Student: The target is the archaeal large ribosomal subunit protein uL29: MVLLRNSEIMEMSEKVMQEKLIEMRKELLTEYTKLSAGGVAENAGKLSEMKKTIARIKTIGGIKGYKING

The starting antibody Fv is: VH: EVQLQQSGAELVRAGSSVKMSCKASGYTFTKHDMNWVKQRPGQGLEWIGYIDPEDGDTKYNEKFKGKTTLTVDKSSSTAYMQLRSLTSEDSAVYFCAREKILGVALFFDYWGQGTTLTVSS VL: DISMTQGTSSLSARLGDRVTISCRASQDIGKHLNWYQQKPDGTVSLLIYYASKLQSGVPSRFSGSGSGTDYSLTISTLEQEDIATYFCQQVYRSVLTFGGGTKLEIK

Structure prediction before any mutation:
Amino acid sequence: MVLLRNSEIMEMSEKVMQEKLIEMRKELLTEYTKLSAGGVAENAGKLSEMKKTIARIKTIGGIKGYKING
Amino acid sequence: EVQLQQSGAELVRAGSSVKMSCKASGYTFTKHDMNWVKQRPGQGLEWIGYIDPEDGDTKYNEKFKGKTTLTVDKSSSTAYMQLRSLTSEDSAVYFCAREKILGVALFFDYWGQGTTLTVSS
Amino acid sequence: DISMTQGTSSLSARLGDRVTISCRASQDIGKHLNWYQQKPDGTVSLLIYYASKLQSGVPSRFSGSGSGTDYSLTISTLEQEDIATYFCQQVYRSVLTFGGGTKLEIK
Repeated sequence: MVLLRNSEIMEMSEKVMQEKLIEMRKELLTEYTKLSAGGVAENAGKLSEMKKTIARIKTIGGIKGYKING
Repeated sequence: EVQLQQSGAELVRAGSSVKMSCKASGYTFTKHDMNWVKQRPGQGLEWIGYIDPEDGDTKYNEKFKGKTTLTVDKSSSTAYMQLRSLTSEDSAVYFCAREKILGVALFFDYWGQGTTLTVSS
Repeated sequence: DISMTQGTSSLSARLGDRVTISCRASQDIGKHLNWYQQKPDGTVSLLIYYASKLQSGVPSRFSGSGSGTDYSLTISTLEQEDIATYFCQQVYRSVLTFGGGTKLEIK
């Protein structure tokens, strides 16, 4: 499952990309909190895809010369 | 209907401070960042910065850091801009403008009527 | 900073004319370009966002086009109410910047 395609990320302006990065990090924290509370591993694929999406955002932001925090 | 109602014209002495307001109505105030824009007489538009009304986080054009403080009052749905150490260069019309993000697009869809500031020596 | 250049500061046209206002960015801004209208009374409103998307309530005689560094606003049939100053704005990256404006007059 792909959360965001590279083409969608490539179309983003700096602020829109910053907002999406913040959103993705909040979702990731939520999923880790569920696992710490004894949740089942059914979300393992989602966690992996979230991490990949965050990495793509940071890579593309760097290519575009954006200053993206987080 | 979305409305941004700005406070009235100000005439102030050089060296003083001024605080102007932008009261929002017709939408959920915390869901849209508020931007501020300066227009000197006969000149173009200059972006000052924005404030996120949900948590008060701000971003400033570097030219306005130290001159400008942006704040909000969530209970009255009002954004404020304070300008300090006023000089004649601060004489301008100041607009608040609501930010909207739609997909990848970002734009200012509603503008206040502007507040005229005149700084006298 | 990304500078925005509107090559014409003032433009005169007749009622019914097709009018094109240009805007050039100092670098590729990926269609992150908006157009605003400022009426003579100082009122500012959005016309076009994301280079070519028409804001709700804006007459269909307005259109936007362009990509990369070169953008334009077109009024297909100029009307009296279109007397205004037109500003482009890039929102690709901070600091957000506007063009210098093009004042449109009817002769």

Tutor: All structures and binding effects here are computed predictions, not laboratory measurements.

Student: Numbering each chain sequentially, what about LC H32N+K53R+Y92V? His32 hydrogen-bonds to the target's Glu11 backbone and touches Met12 and Ser13. Tyr92 pairs backbones with target Glu14 and rests against Tyr66, while Lys53 has no lasting contact.

Tutor: This variant comes out behind in the prediction, with no reliable placement on the target. Removing both rings may cost contact, but the edits can't be judged separately.

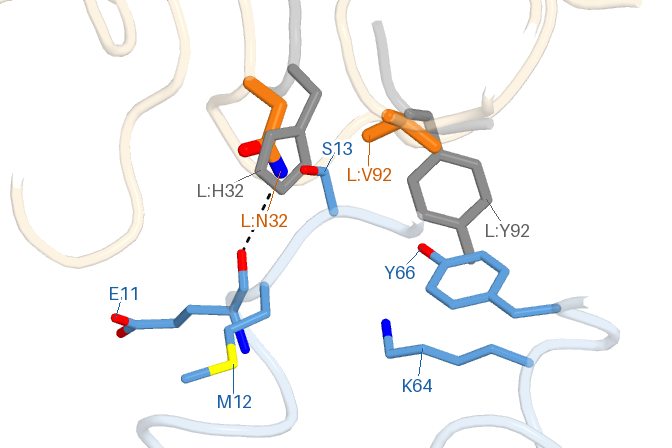
LC Y92V and H32N near target Glu11, Met12, Ser13 and Tyr66, with old side chains gray, new ones orange and target residues blue. Only one of the repeated predictions is pictured each time, with dashes for its possible hydrogen bonds; the text counts only contacts that most of the models share.

Student: And LC R93K? This CDR-L3 arginine lies against target Glu14 and hydrogen-bonds to the Gly65 backbone.

Tutor: Predicted binding is about unchanged, so the parent sequence stays. Lysine loses the hydrogen bond but touches Glu14 and Tyr66, suggesting that another long, positive side chain can substitute.

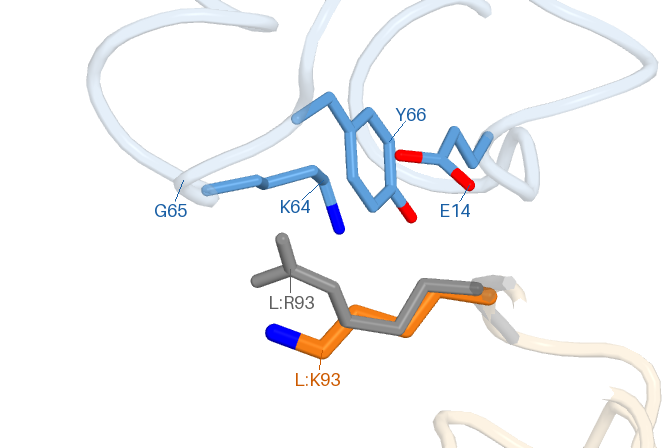
LC R93K beside target Glu14, Gly65 and Tyr66.

Student: What if LC R93P replaces that same arginine?

Tutor: That is computed to be unfavorable, and the binding pose is uncertain. Proline lacks the reach of arginine or lysine and may distort a loop whose backbone binds target Glu14.

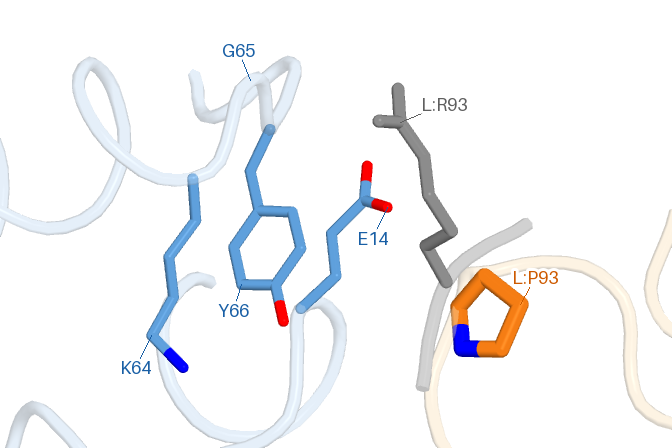
LC R93P beside target Glu14, Gly65 and Tyr66.

Student: How does LC H32Y fare, changing the CDR-L1 histidine that meets target Glu11, Met12 and Ser13?

Tutor: It comes out far behind in the prediction, without a dependable pose. Tyrosine may be too bulky so close to the target's backbone.

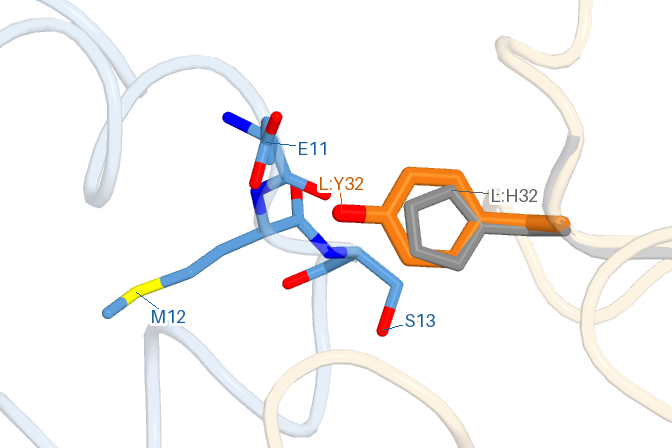
LC H32Y overlaid on the parent's pose, with target Glu11, Met12 and Ser13.

Student: Consider HC Y50L with LC S94T. HC Tyr50 leans on target Lys15, and LC Ser94 hydrogen-bonds through its backbone to target Glu14.

Tutor: The pair is computed to be strongly unfavorable, and no trustworthy complex emerges. Either losing the flat ring beside Lys15 or adding a branch beside Glu14 could be responsible.

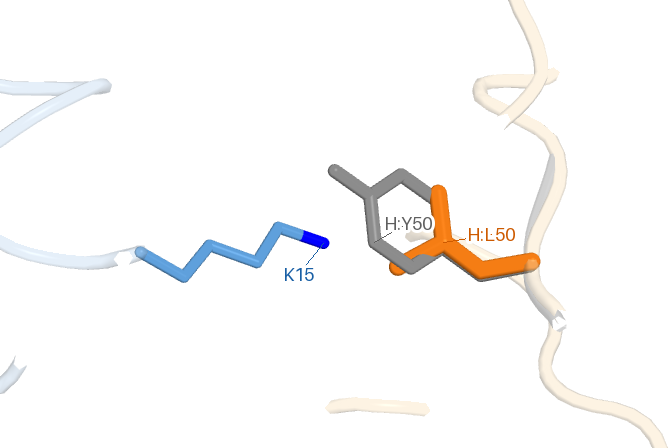
HC Y50L overlaid on the parent's pose, with target Lys15.

Student: What about HC E99I with LC Y50F+Y92R? HC Glu99 forms a salt bridge with target Lys15, LC Tyr50 grazes Glu11, and LC Tyr92 meets Glu14 and Tyr66.

Tutor: The prediction puts it far behind and can't settle on a pose. Isoleucine cannot balance the charge of Lys15, a plausible cause, though the other edits may contribute.

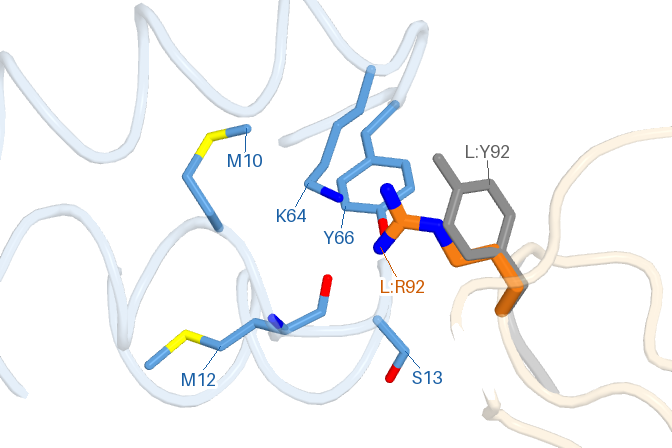
LC Y92R overlaid on the parent's pose, with target Met12, Ser13, Lys64 and Tyr66.

Student: And HC Y50G+L106I? Both old residues touch target Lys15, and Leu106 in CDR-H3 also reaches Val16.

Tutor: This is computed to be very unfavorable, with the placement unresolved. Glycine removes a side chain and isoleucine branches nearer the backbone, so either might spoil the fit around Lys15.

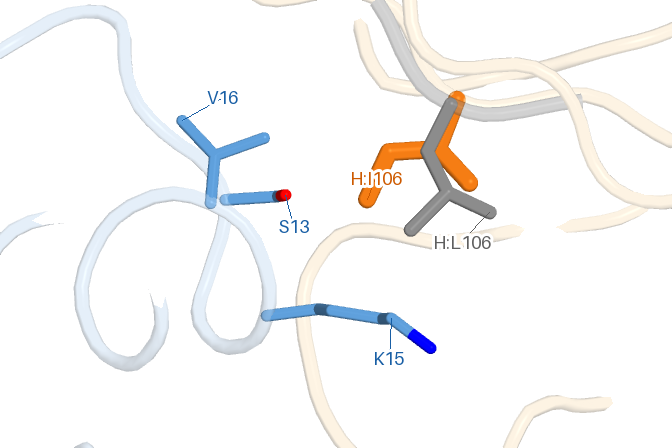
HC L106I beside target Ser13, Lys15 and Val16.

Student: Take HC D33N+I101G with LC Y92R. HC Asp33 salt-bridges target Lys15 but sits near the like-charged Glu19. HC Ile101 touches Val16, and LC Tyr92 meets Glu14 and Tyr66.

Tutor: It lands far behind in the prediction and has no credible pose. It gives up a negative charge, a hydrophobic side chain and a ring together, so the cause is unclear.

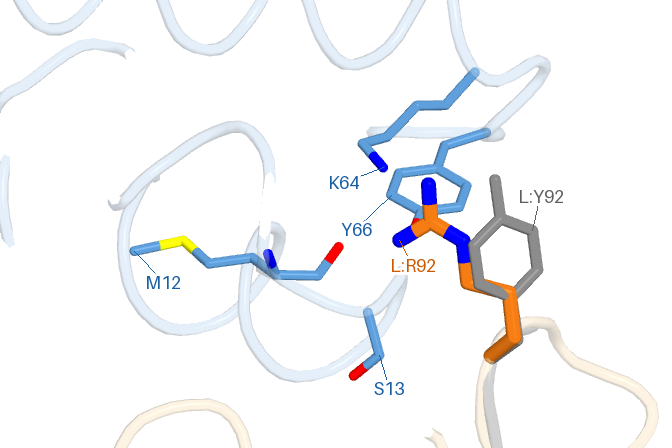
LC Y92R overlaid on the parent's pose, with target Met12, Ser13, Lys64 and Tyr66.

Student: What of LC K53R+Y92F+R93K? Lys53 makes no regular contact, Tyr92 meets target Glu14 and Tyr66, and Arg93 meets Glu14 and Gly65.

Tutor: This comes out ahead in the prediction and becomes the parent sequence. Phe92 keeps tyrosine's contacts, Lys93 touches Glu14 and Tyr66, and Arg53 still has no stable partner. R93K alone was neutral, and the contacts don't explain the gain.

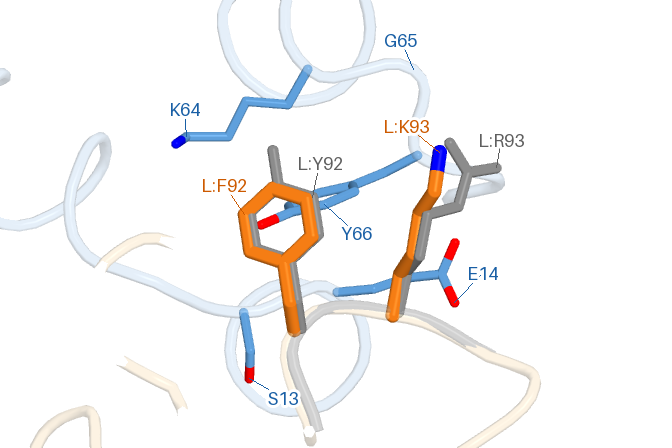
LC R93K and Y92F beside target Glu14, Gly65 and Tyr66.

Student: From there, what about LC V91T+F92V+K93R? Val91 brushes target Ser13, while Phe92 and Lys93 each meet Glu14 and Tyr66.

Tutor: It comes out about level in the prediction, so the parent sequence stands. Thr91 still brushes Ser13, and Val92 keeps the backbone bond but loses Tyr66. Arg93 keeps lysine's contacts and regains the Gly65 hydrogen bond, perhaps compensating.

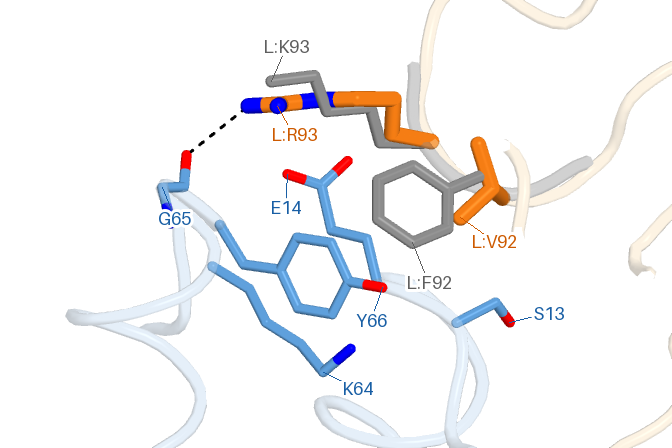
LC K93R and F92V beside target Glu14, Gly65 and Tyr66.

Student: And LC F92E, replacing the ring that rests on target Tyr66 while its backbone binds Glu14?

Tutor: The edit is computed to be favorable and joins the parent sequence. Glu92 keeps both interactions and adds a hydrogen bond to Tyr66, the likely benefit, since a carboxylate suits a tyrosine hydroxyl. Meanwhile HC Ile101 gains contact with target Glu19, and LC Lys93 loses Glu14.

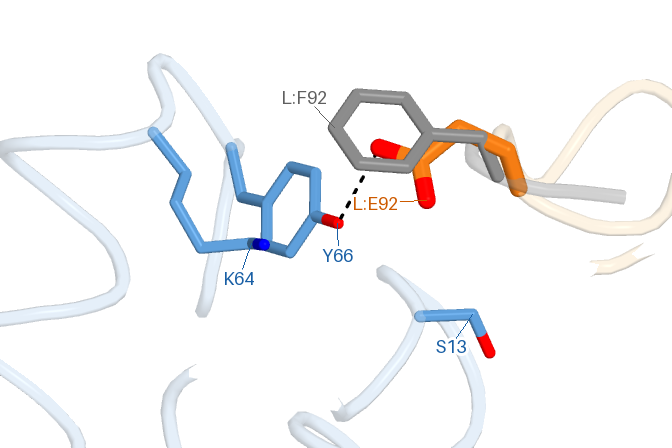
LC F92E beside target Ser13, Lys64 and Tyr66.

Student: How about HC L106I with LC E92Y+S94N? HC Leu106 touches target Lys15 and Val16, LC Glu92 bonds to Glu14 and Tyr66, and LC Ser94 hydrogen-bonds to Glu14.

Tutor: The variant falls far behind in the prediction, and its position on the target is unclear. Tyrosine bound in the starting model, so suspicion falls more on Ile106 or Asn94, though neither is isolated.

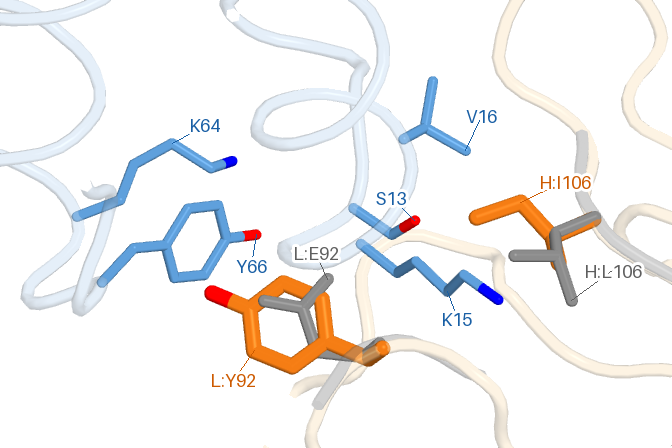
LC E92Y and HC L106I overlaid on the parent's pose, with target Lys15, Val16 and Tyr66.

Student: What about HC A105S with LC E92Q+L96Y? HC Ala105 skims target Val16, LC Glu92 bonds to Glu14 and Tyr66, and LC Leu96 has no consistent contact.

Tutor: The computed effect is neutral, and nothing carries forward. Ser105 still skims Val16, and Tyr96 just reaches Lys15. Gln92 keeps the backbone bond and touches Tyr66 without hydrogen-bonding to it, so that bond appears dispensable in this combination.

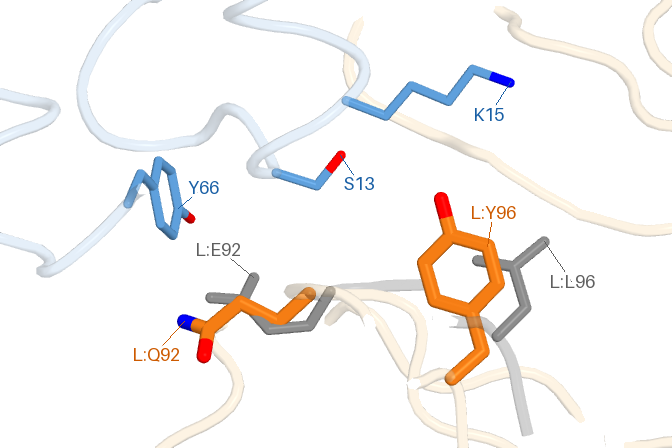
LC E92Q and L96Y beside target Ser13, Lys15 and Tyr66.

Student: And LC E92S alone, at that glutamate linking target Glu14 and Tyr66?

Tutor: It comes out behind in the prediction. Serine keeps the backbone bond but seems too short to reach Tyr66. HC Ile101 also loses target Glu19, and HC Val104 loses Met12. The earlier valine lacked Tyr66 contact without a net penalty, but other edits accompanied it.

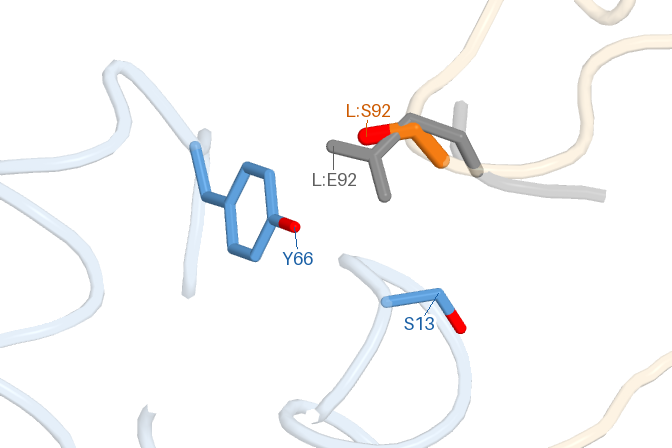
LC E92S beside target Ser13 and Tyr66.

Student: What does HC D33G do? This CDR-H1 aspartate pairs with target Lys15 and lies close to Glu19.

Tutor: It is computed to be strongly unfavorable. Gly33 has no lasting contact, and HC Tyr50 loses Lys15 too. LC Leu96 now touches Lys15 and HC Asp52 salt-bridges target Lys26, but the lost charge pair apparently outweighs these and any relief from Glu19 repulsion.

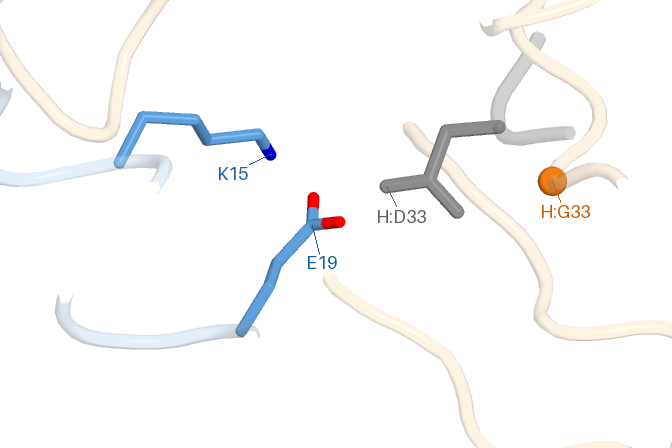
HC D33G beside target Lys15 and Glu19.

Student: What about HC V104T+L106N in CDR-H3? Val104 touches target Glu11 and Met12, and Leu106 touches Lys15 and Val16.

Tutor: The prediction puts this pair ahead, making it the parent sequence. Both keep their contacts, and Asn106 adds a hydrogen bond to target Ser13. Polar groups of similar size may suit this largely polar patch, though neither edit can take sole credit.

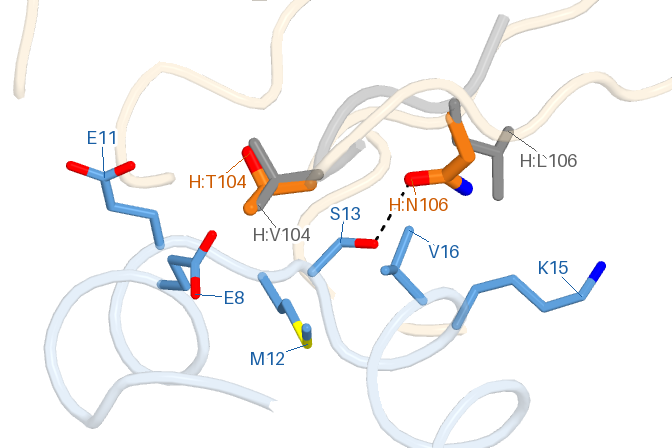
HC V104T and L106N beside target Glu11, Met12, Ser13, Lys15 and Val16.

Student: And HC D33I, replacing the aspartate between target Lys15 and Glu19?

Tutor: That comes out far behind in the prediction. Ile33 only grazes Lys15, and HC Asn106 loses its contact with that lysine. With both glycine and isoleucine faring badly, the position probably needs negative charge more than bulk.

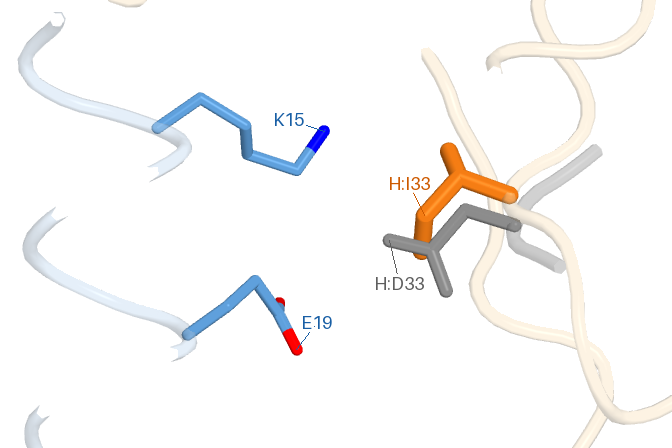
HC D33I beside target Lys15 and Glu19.

Student: What about LC H32N+E92N? His32 now hydrogen-bonds to the target's Glu11 and Ser13 backbones and touches Met12, while Glu92 bonds to Glu14 and Tyr66.

Tutor: Predicted binding is roughly the same, so the parent sequence remains. Asn92 preserves glutamate's interactions, suggesting that charge is optional there. Asn32 keeps only a contact with Ser13, but LC Tyr50 picks up a hydrogen bond to the Glu11 backbone and LC Lys93 regains Glu14, possibly making up the loss.

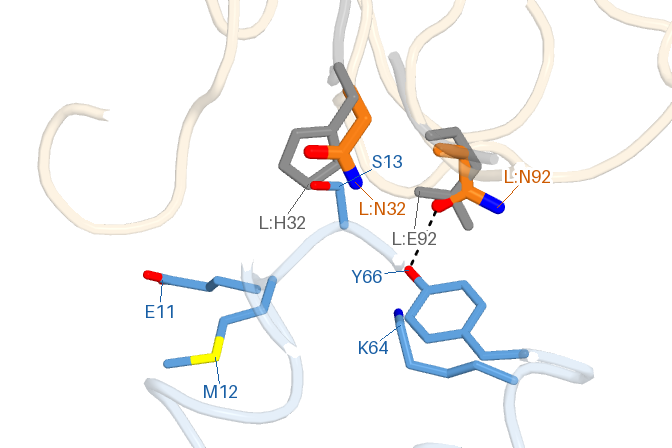
LC E92N and H32N beside target Glu11, Met12, Ser13 and Tyr66.

Student: Which design is best overall?

Tutor: The one with HC V104T+L106N and LC K53R+Y92E+R93K comes out far ahead of the start in the prediction, with moderate confidence in its interface. Its sequence is: VH: EVQLQQSGAELVRAGSSVKMSCKASGYTFTKHDMNWVKQRPGQGLEWIGYIDPEDGDTKYNEKFKGKTTLTVDKSSSTAYMQLRSLTSEDSAVYFCAREKILGTANFFDYWGQGTTLTVSS VL: DISMTQGTSSLSARLGDRVTISCRASQDIGKHLNWYQQKPDGTVSLLIYYASRLQSGVPSRFSGSGSGTDYSLTISTLEQEDIATYFCQQVEKSVLTFGGGTKLEIK

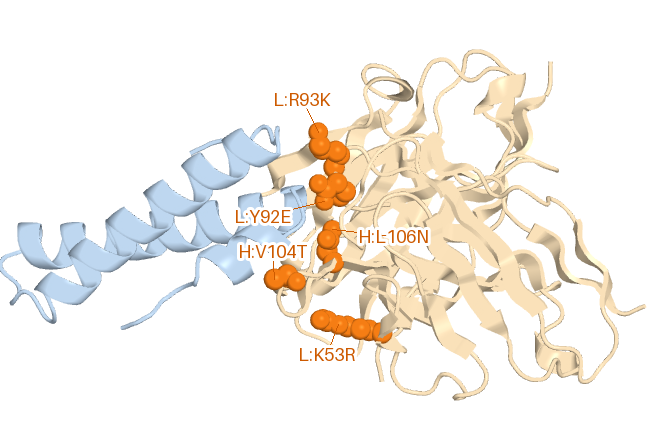
The final complex, with the target pale blue, the binder pale orange and side chains that differ from the start as orange spheres.

Student: So what does this target want from a binder?

Tutor: The predictions favor surrounding the target's helical Lys15 with acidic side chains at HC 33 and 99 and a ring at HC 50. The evidence is clearest for Asp33, since the other two changed only in combinations. In CDR-H3, they favor Thr104 and Asn106 together against the target's Glu11 to Val16 stretch, with Ile101 retained beside Val16 and Glu19.

In CDR-L3, they favor backbone hydrogen bonds from LC 92 and 94 to target Glu14, and a side chain at 92 that reaches and ideally hydrogen-bonds to Tyr66, such as glutamate or, in combination, asparagine. LC 93 suits lysine or arginine, and LC 32 a modestly sized polar residue such as histidine.

They argue against glycine or isoleucine at HC 33, tyrosine at LC 32, serine at LC 92 and proline at LC 93. Variants that replace HC Tyr50 or LC Ser94, or carry HC Ile106 or LC Arg92, are also computed to be strongly unfavorable, though always alongside other edits.